# Fitting a nanobody to a helix-turn-helix protein

How can a binder cover hydrophobic side chains when charged groups lie right beside them? Burying nonpolar surface is generally favorable, but taking water away from a charge is costly unless a polar partner replaces it. The site on this target, a helix-turn-helix protein, posed that problem to a nanobody.

Target sequence: MLNRALFKAELVKNGYTFKSMANEIGISERTFSTRVKTGDFGSSEIDIMVDRLHIKDPRPVFFAQLVT

Starting nanobody: EVQLVESGGGLVQPGGSLRLSCAASGYPISRMWIGWYRQAPGKGREFVAAIMSESLIYYADSVKGRFTISRDNSKNTVYLQMNSLRAEDTAVYYCAAAVRGRGAEAYWGQGTQVTVSS

Co-folded model of the target and the binder:
């Protein structure tokens, strides 16, 4: 489950828009917006974003249901 | 239906080692975020380690350098190699998973007891 608020904050913090991050992970801005709504990013997409956003623990952002 | 079954727990002396296994069925582990949590008596569940891909491996600070998570996709199984065990590692260890596109759903095993005692 994607935490949309935290995800958007990480993008802003690292100087990304939806458009520029979509380009980094190799998808259209329209597809990116759909991924944000559904929370259904692929493993390779998450891997790139974790690297570009300097995320040390992806659970709070991408797998919020696993934060105990 | 996704099911997770833990094994490999037991009684071990401080400084010893154990290897836990989490056998998954109903979905490929290569498409899961899957990992280990532990719960000591009277405490909440604590994150231990997780793997989603070979580049997405994470450890709690308390276990870094002592525990190693790995997987074997051909056996649909995730492992936790626990070295240099301490009394504070005593807990029930649970395997847990999340699957892309299944919203807030999380899958949990029944747990395996690890006891570190002289």
């Amino acid at each position: 489950m994607l935490n949309r608020a935290l995800f958007k904050a990480e993008l802003v913090k690292n100087g990304y828009t939806f458009k520029s991050m979509a380009n980094e992970i190799g998808i259209s801005e329209r597809t990116f917006s759909t991924r944000v709504k559904t929370g259904d990013f692929g493993s390779s997409e998450i891997d790139i974003m974790v690297d570009r956003l300097h995320i040390k623990d992806p659970r709070p952002v991408f797998f919020a249901q696993l934060v105990t | 239906e996704v099911q997770l079954v833990e094994s490999g727990g037991g009684l071990v002396q401080p400084g010893g080692s154990l290897r836990l296994s989490c056998a998954a069925s109903g979905y490929p582990i290569s498409r899961m975020w899957i990992g280990w949590y532990r719960q000591a008596p009277g405490k909440g569940r604590e994150f231990v380690a997780a793997i989603m891909s070979e580049s997405l491996i994470y450890y709690a600070d308390s276990v870094k350098g002592r525990f190693t998570i790995s997987r074997d996709n051909s056996k649909n199984t995730v492992y936790l190699q626990m070295n240099s065990l301490r009394a504070e590692d005593t807990a029930v260890y649970y395997c847990a998973a999340a699957v892309r596109g299944r919203g807030a759903e999380a899958y949990w095993g029944q747990g395996t007891q690890v006891t570190v005692s002289s």

Nothing here was measured in a laboratory: every structure and outcome was a computational prediction. Numbering runs sequentially along each chain, without an antibody scheme.

In the starting model, the nanobody's binding loops shared the site. CDR1 lay against target R59, F63 and L66, CDR2 reached the helix carrying target S43 and D47, and CDR3 ran past target D40 and Q65. Each variant was made from the best design so far, the incumbent, and compared with it. All mutations were in the nanobody; target residues are marked as such.

## Variant 1: W33I, M52L, Y58E, G103S

W33 had rested against target R59, F63 and L66, M52 against target S43, I46 and F63, and Y58 against target K56 and P58. The backbone of G103 had hydrogen-bonded to target Q65.

The variant ranked worse, leaving the starting design in place. It could not be positioned reliably on the target, so no contacts were available to explain the loss.

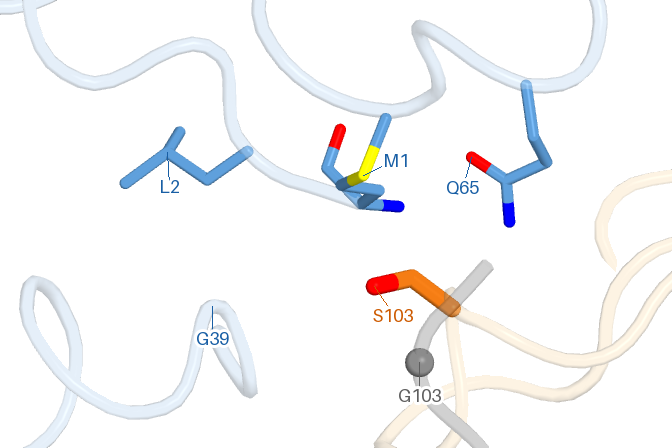
G103S, overlaid on the earlier pose near target M1, L2, G39 and Q65, with the old residue gray, the new one orange and the target blue. Dashes in these pictures mark polar contacts in a single prediction; a bond that most other predictions lack is treated as absent in the text.

## Variant 2: Y58H, A98R

Y58 in CDR2 had contacted target K56 and P58, while A98 in CDR3 had touched target L66.

The calculation disfavored the pair, and it was dropped. Again no dependable pose emerged. A long, charged arginine may have been a poor neighbor for the target's leucine, but its effect was inseparable from the histidine's.

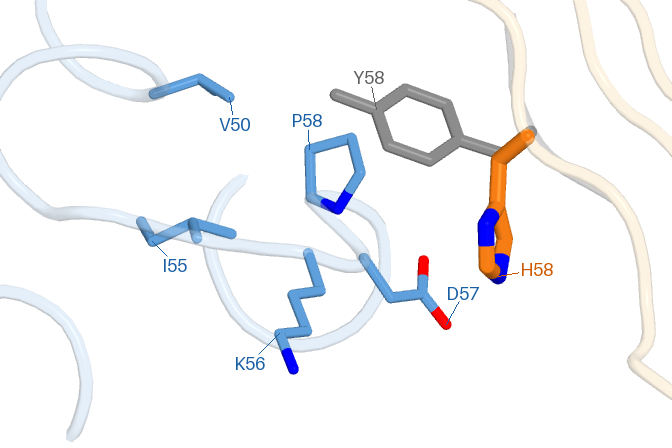
Y58H, overlaid on the earlier pose beside target K56, D57 and P58.

## Variant 3: W33A, S53T, S55R

W33 in CDR1 had spanned target R59, F63 and L66. In CDR2, S53 had lacked a steady partner, and S55 had hydrogen-bonded to target D47.

This variant ranked far better and became the incumbent. A33 retained only the contact with target F63. T53 touched target S43 and took over hydrogen bonding to target D47, against which R55 also rested. Elsewhere, M52 shifted from target I46 to P58, and L56 reached target I46. Removing the bulky tryptophan may have let CDR2 settle more favorably, although the gain belonged to the three mutations jointly.

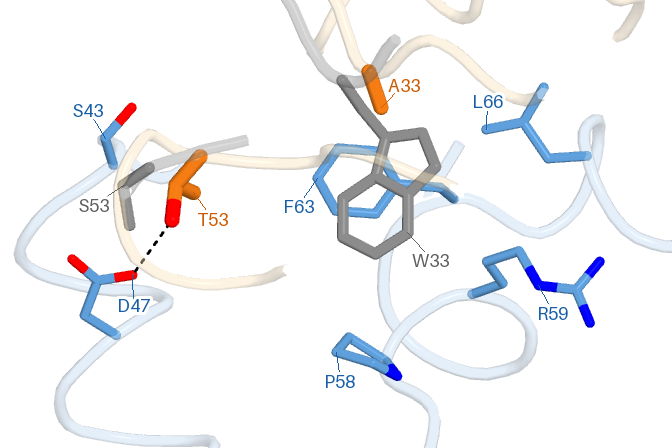
W33A and S53T with target S43, D47, R59, F63 and L66.

## Variant 4: A33S, Y58S, R102Q

In the new incumbent, A33 had touched target F63, Y58 had lain along target K56 and D57, and R102 in CDR3 had grazed target Q65.

These mutations were predicted to be severely damaging and were discarded. S33 still met target F63, S58 only skimmed target D57 and P58, and Q102 stayed peripheral. Placing the polar hydroxyl of S33 against a phenyl ring was one plausible cost.

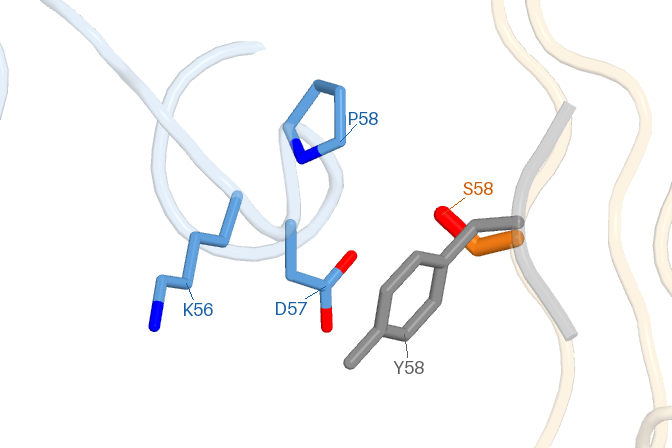
Y58S beside target K56, D57 and P58.

## Variant 5: Y58E, A106P

Y58 had contacted target K56 and D57, and A106 in CDR3 had leaned on target Q65.

The result ranked far worse than the incumbent. P106 preserved its contact, but E58 brought a negative charge close to target D57, and L56 lost target I46 and D47. Repulsion between carboxylates probably disturbed CDR2, though proline could also have strained CDR3.

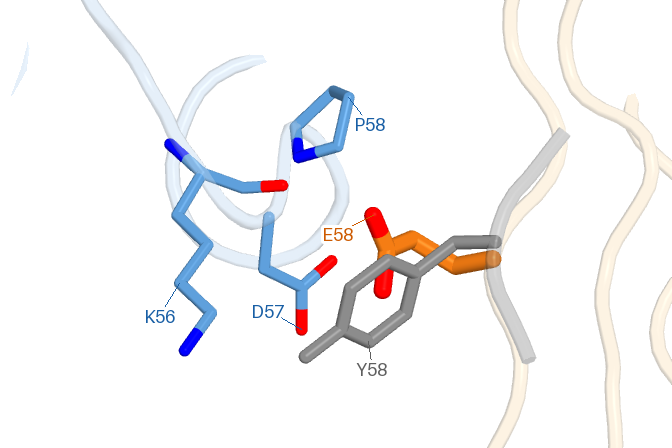
Y58E with target K56, D57 and P58.

## Variant 6: L56T, Y58H, R100S, A104D

L56 had covered target I46, D47, V50 and P58, with Y58 against target K56 and D57. In CDR3, R100 had touched target F63 and hydrogen-bonded to target S43 and the F41 backbone. A104 had brushed target M1 and Q65.

The combination was expected to hurt and was not kept. Hydrogen bonds formed from T56 to target D47, H58 to the target K56 backbone, and S100 to target D40, while D104 remained marginal. They apparently did not repay the nonpolar contacts surrendered at positions 56 and 100. An interface hydrogen bond often just replaces one to water.

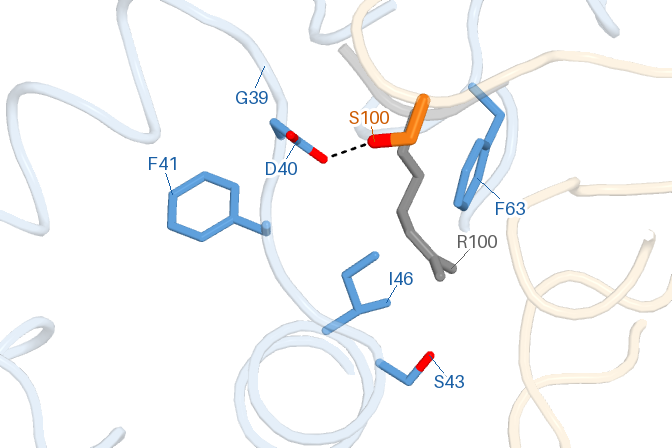
R100S among target D40, F41, S43 and F63.

## Variant 7: T53N, R100V, G101K, A104V

T53 had engaged target S43 and D47, and R100 target F41, S43 and F63. G101 had lightly touched the target's T38–D40 stretch, as A104 had target M1 and Q65.

The calculation strongly disfavored this set, so the incumbent stood. N53 had no lasting contact, V100 met target I46 and F63 without arginine's hydrogen bonds, and K101 stayed at the fringe. The V104 backbone bonded to target Q65, and R55 gained a salt bridge to target D47. Losing the threonine's interactions may have outweighed those gains.

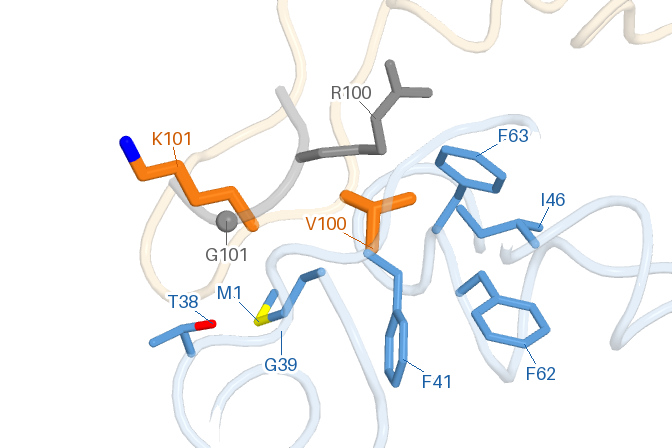
R100V and G101K near target T38, G39, I46 and F63.

## Variant 8: M52Q, R55S, Y58E

All three sites lay in CDR2. M52 had nestled against target P58, R59 and F63, R55 against target D47, and Y58 against target K56 and D57.

Ranking far worse, the variant was set aside. Its pose was too uncertain to interpret. A polar amide facing nonpolar surface and an acid near target D57 were both reasonable suspects.

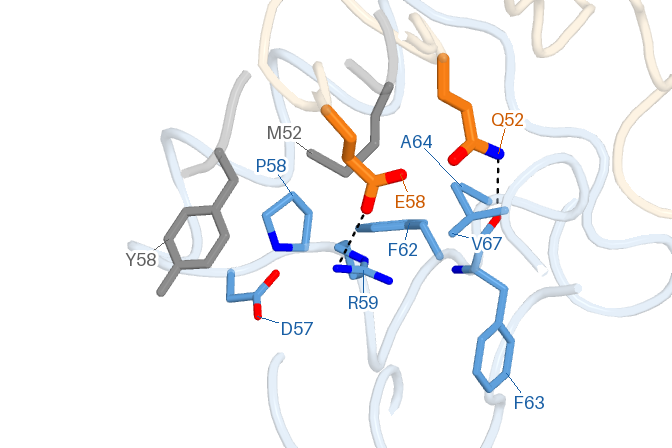
M52Q and Y58E with target D57, P58, R59 and F63.

## Variant 9: R55S, Y58D, R102Y

R55 had rested on target D47 and Y58 on target K56 and D57, whereas R102 had scarcely reached target Q65.

The changes were expected to hurt greatly and were not adopted. S55 hydrogen-bonded to target D47, and Y102 remained peripheral. D58 sat close to target D57, while L56 lost target I46 and D47. This echoed variant 5 with different accompanying mutations, strengthening the case for charge repulsion.

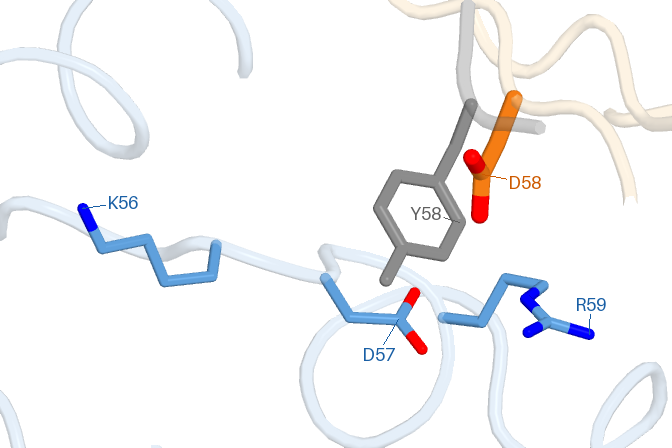
Y58D near target K56, D57 and R59.

## Variant 10: M52L, E54P, Y58V, R100F

M52 had contacted target P58, R59 and F63, while its CDR2 neighbor E54 had no regular partner. Y58 had met target K56 and D57, and R100 target F41, S43 and F63.

The calculation favored this variant, and all four mutations were carried forward. L52 kept methionine's partners, P54 grazed target S43, and V58 skimmed target D57 and P58. F100 lay against target S43 and F63. Further along CDR3, G103 and A104 engaged target M1, and the E105 backbone bonded to target Q65.

Aromatic packing may have compensated for arginine's hydrogen bonds, and removing E54 may have suited an acidic neighborhood. Neither effect was isolated, but Y58 and R100 were evidently replaceable.

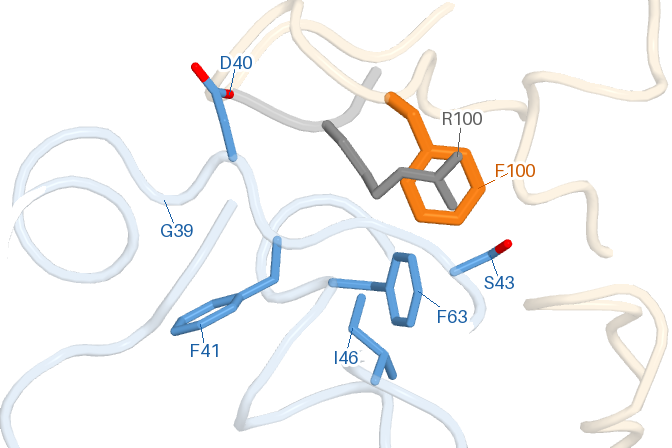
R100F among target F41, S43, I46 and F63.

## Variant 11: T53Q, P54H, A98H, A104E

T53 had touched target S43 and hydrogen-bonded to target D47, with P54 just reaching target S43. A98 had contacted target Q65 and L66, and A104 target M1.

Predicted to be highly damaging, the set was abandoned. The nanobody adopted a different pose, with Q53 faintly touching target K8, H98 against target V12, and H54 and E104 lacking steady partners. The larger side chains perhaps no longer fitted the original site.

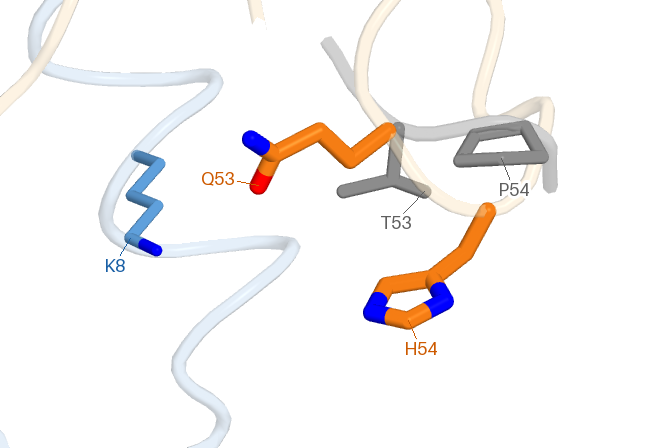
T53Q and P54H with target K8, the old nanobody superimposed on the new pose.

## Variant 12: L52R, A96S, G101L, A104G

L52 had sat against target P58, R59 and F63. In CDR3, A96 and G101 had made glancing contact with target L66 and D40, respectively, and A104 had touched target M1.

This variant ranked far worse and went no further. No trustworthy pose was found. Forcing arginine onto a largely nonpolar patch beside the positive target R59 offered a possible explanation.

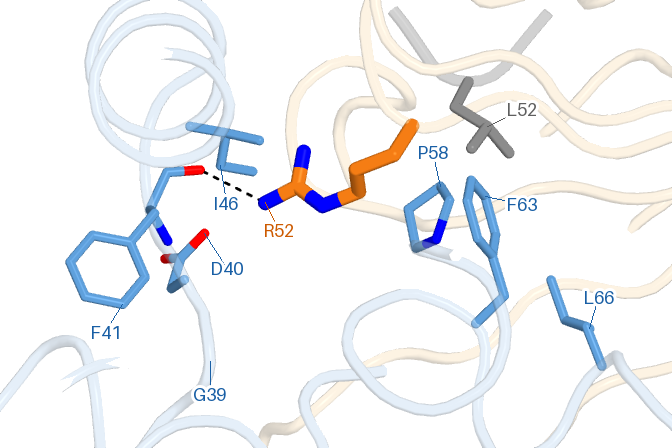
L52R with target F41, I46, P58 and F63.

## Variant 13: L52G, T53A

L52 had covered target P58, R59 and F63, while T53 had met target S43 and hydrogen-bonded to target D47.

Shortening both was strongly disfavored by the calculation, and the incumbent remained. G52 had no steady contact, and A53 only brushed the threonine's former partners. V58 reached target D57 and F100 target I46, but these additions probably could not replace the leucine's surface and the threonine's hydroxyl.

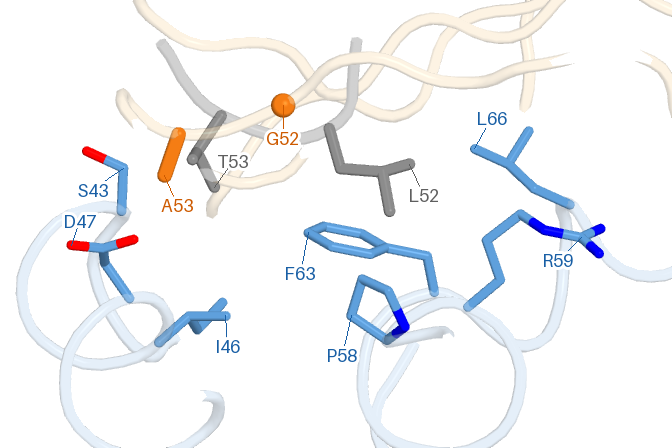
T53A and L52G facing target S43, D47, P58, R59 and F63.

## Variant 14: A33R, A98V, A104S

A33 had faced target F63, A98 target Q65 and L66, and A104 target M1.

Replacing these alanines was expected to hurt badly, so they stayed. V98 and S104 kept their partners. R33 touched target F63 and hydrogen-bonded to target S43 and the F41 backbone, but F100 lost target S43 and F63, and G103 lost its bond to target M1. Arginine seemed to compete with F100 for the same space, making contacts at a neighbor's expense.

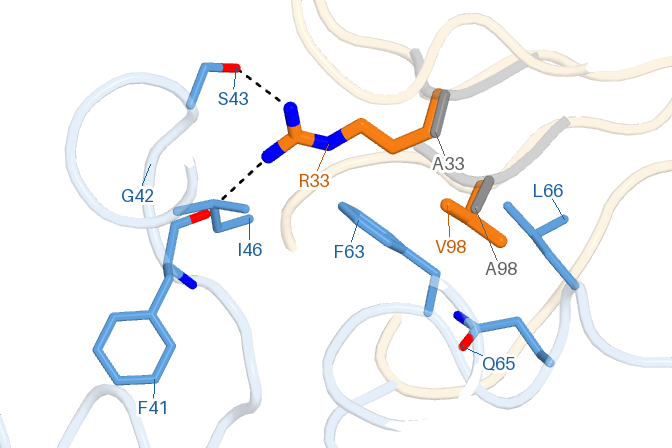
A33R and A98V with target F41, S43, F63, Q65 and L66.

## Variant 15: A33Q, G101P

A33 had rested on target F63, and G101 had been at the edge of target D40.

The pair ranked far worse and was rejected. Both positions kept those contacts, yet G103 and A104 lost their interactions with target M1, and E105 its bond to target Q65. Proline may have distorted CDR3 by restricting a flexible glycine site, or glutamine may have crowded the interface.

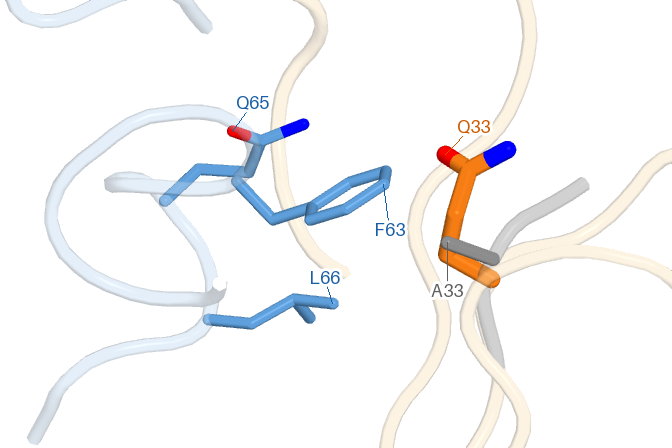
A33Q beside target F63, Q65 and L66.

## Variant 16: L56Y, A97G

L56 had lain against target D47 and V50, while A97 in CDR3 had grazed target L66.

The calculation heavily disfavored the change, leaving the incumbent intact. Y56 kept both partners and added a hydrogen bond to the target D51 backbone, and G97 still grazed target L66. The contacts did not explain the loss, although glycine might have loosened the base of CDR3.

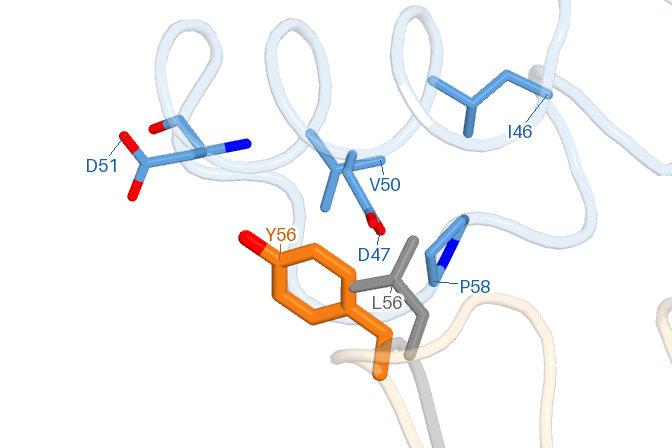
L56Y near target D47, V50 and D51.

## Variant 17: P28T, A106V

P28 in CDR1 had made no consistent contact, and A106 had touched target Q65.

Together the mutations were predicted to be advantageous, giving a new incumbent. T28 remained unengaged, whereas V106 reached target L66 as well as Q65. The added nonpolar contact plausibly outweighed the loss of hydrogen bonds from G103 to target M1 and E105 to target Q65, though an indirect effect of P28T could not be excluded.

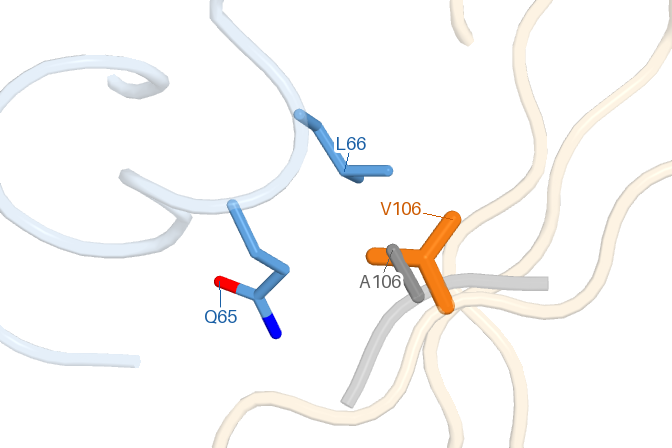
A106V beside target Q65 and L66.

## The final design and what the predictions favored

Variant 17 was the best design overall, ranking far better than the start with a confidently predicted interface. It carried P28T, W33A, M52L, S53T, E54P, S55R, Y58V, R100F and A106V.

Final nanobody: EVQLVESGGGLVQPGGSLRLSCAASGYTISRMAIGWYRQAPGKGREFVAAILTPRLIVYADSVKGRFTISRDNSKNTVYLQMNSLRAEDTAVYYCAAAVFGRGAEVYWGQGTQVTVSS

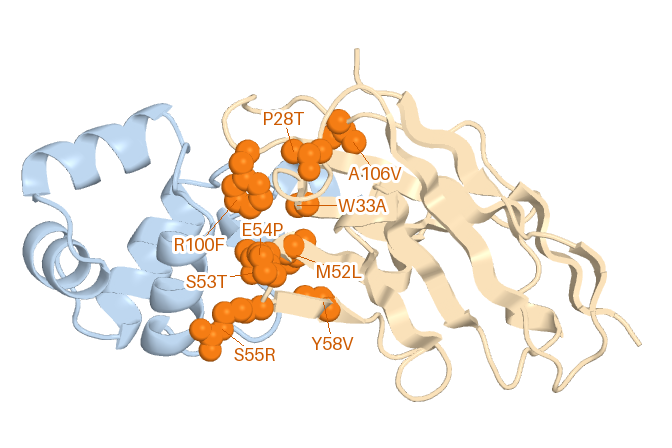
The final complex, with the target pale blue, the nanobody pale orange and side chains that differ from the start as orange spheres.

Because mutations always came in groups, preferences at single positions remained inferences. The predictions favored a nonpolar cluster around target F63: a small alanine at nanobody position 33, leucine or methionine at 52, and phenylalanine at 100. Beside it, T53 supplied a hydroxyl to target D47, flanked by R55 and by L56, which also covered target V50.

At target Q65 and L66, the predictions favored compact nonpolar side chains, A98 and V106, with the G103 backbone bonding to target Q65 and A104 touching target M1. The unchanged framework contributed too, through F47 against target R59 and a hydrogen bond from Y37 to the target L66 backbone.

The calculation disfavored designs with an acid at position 58 near target D57, a bulky or polar residue at 33, a polar residue or glycine at 52, or a replacement for T53. Extra hydrogen bonds generally did not rescue designs that gave up nonpolar packing.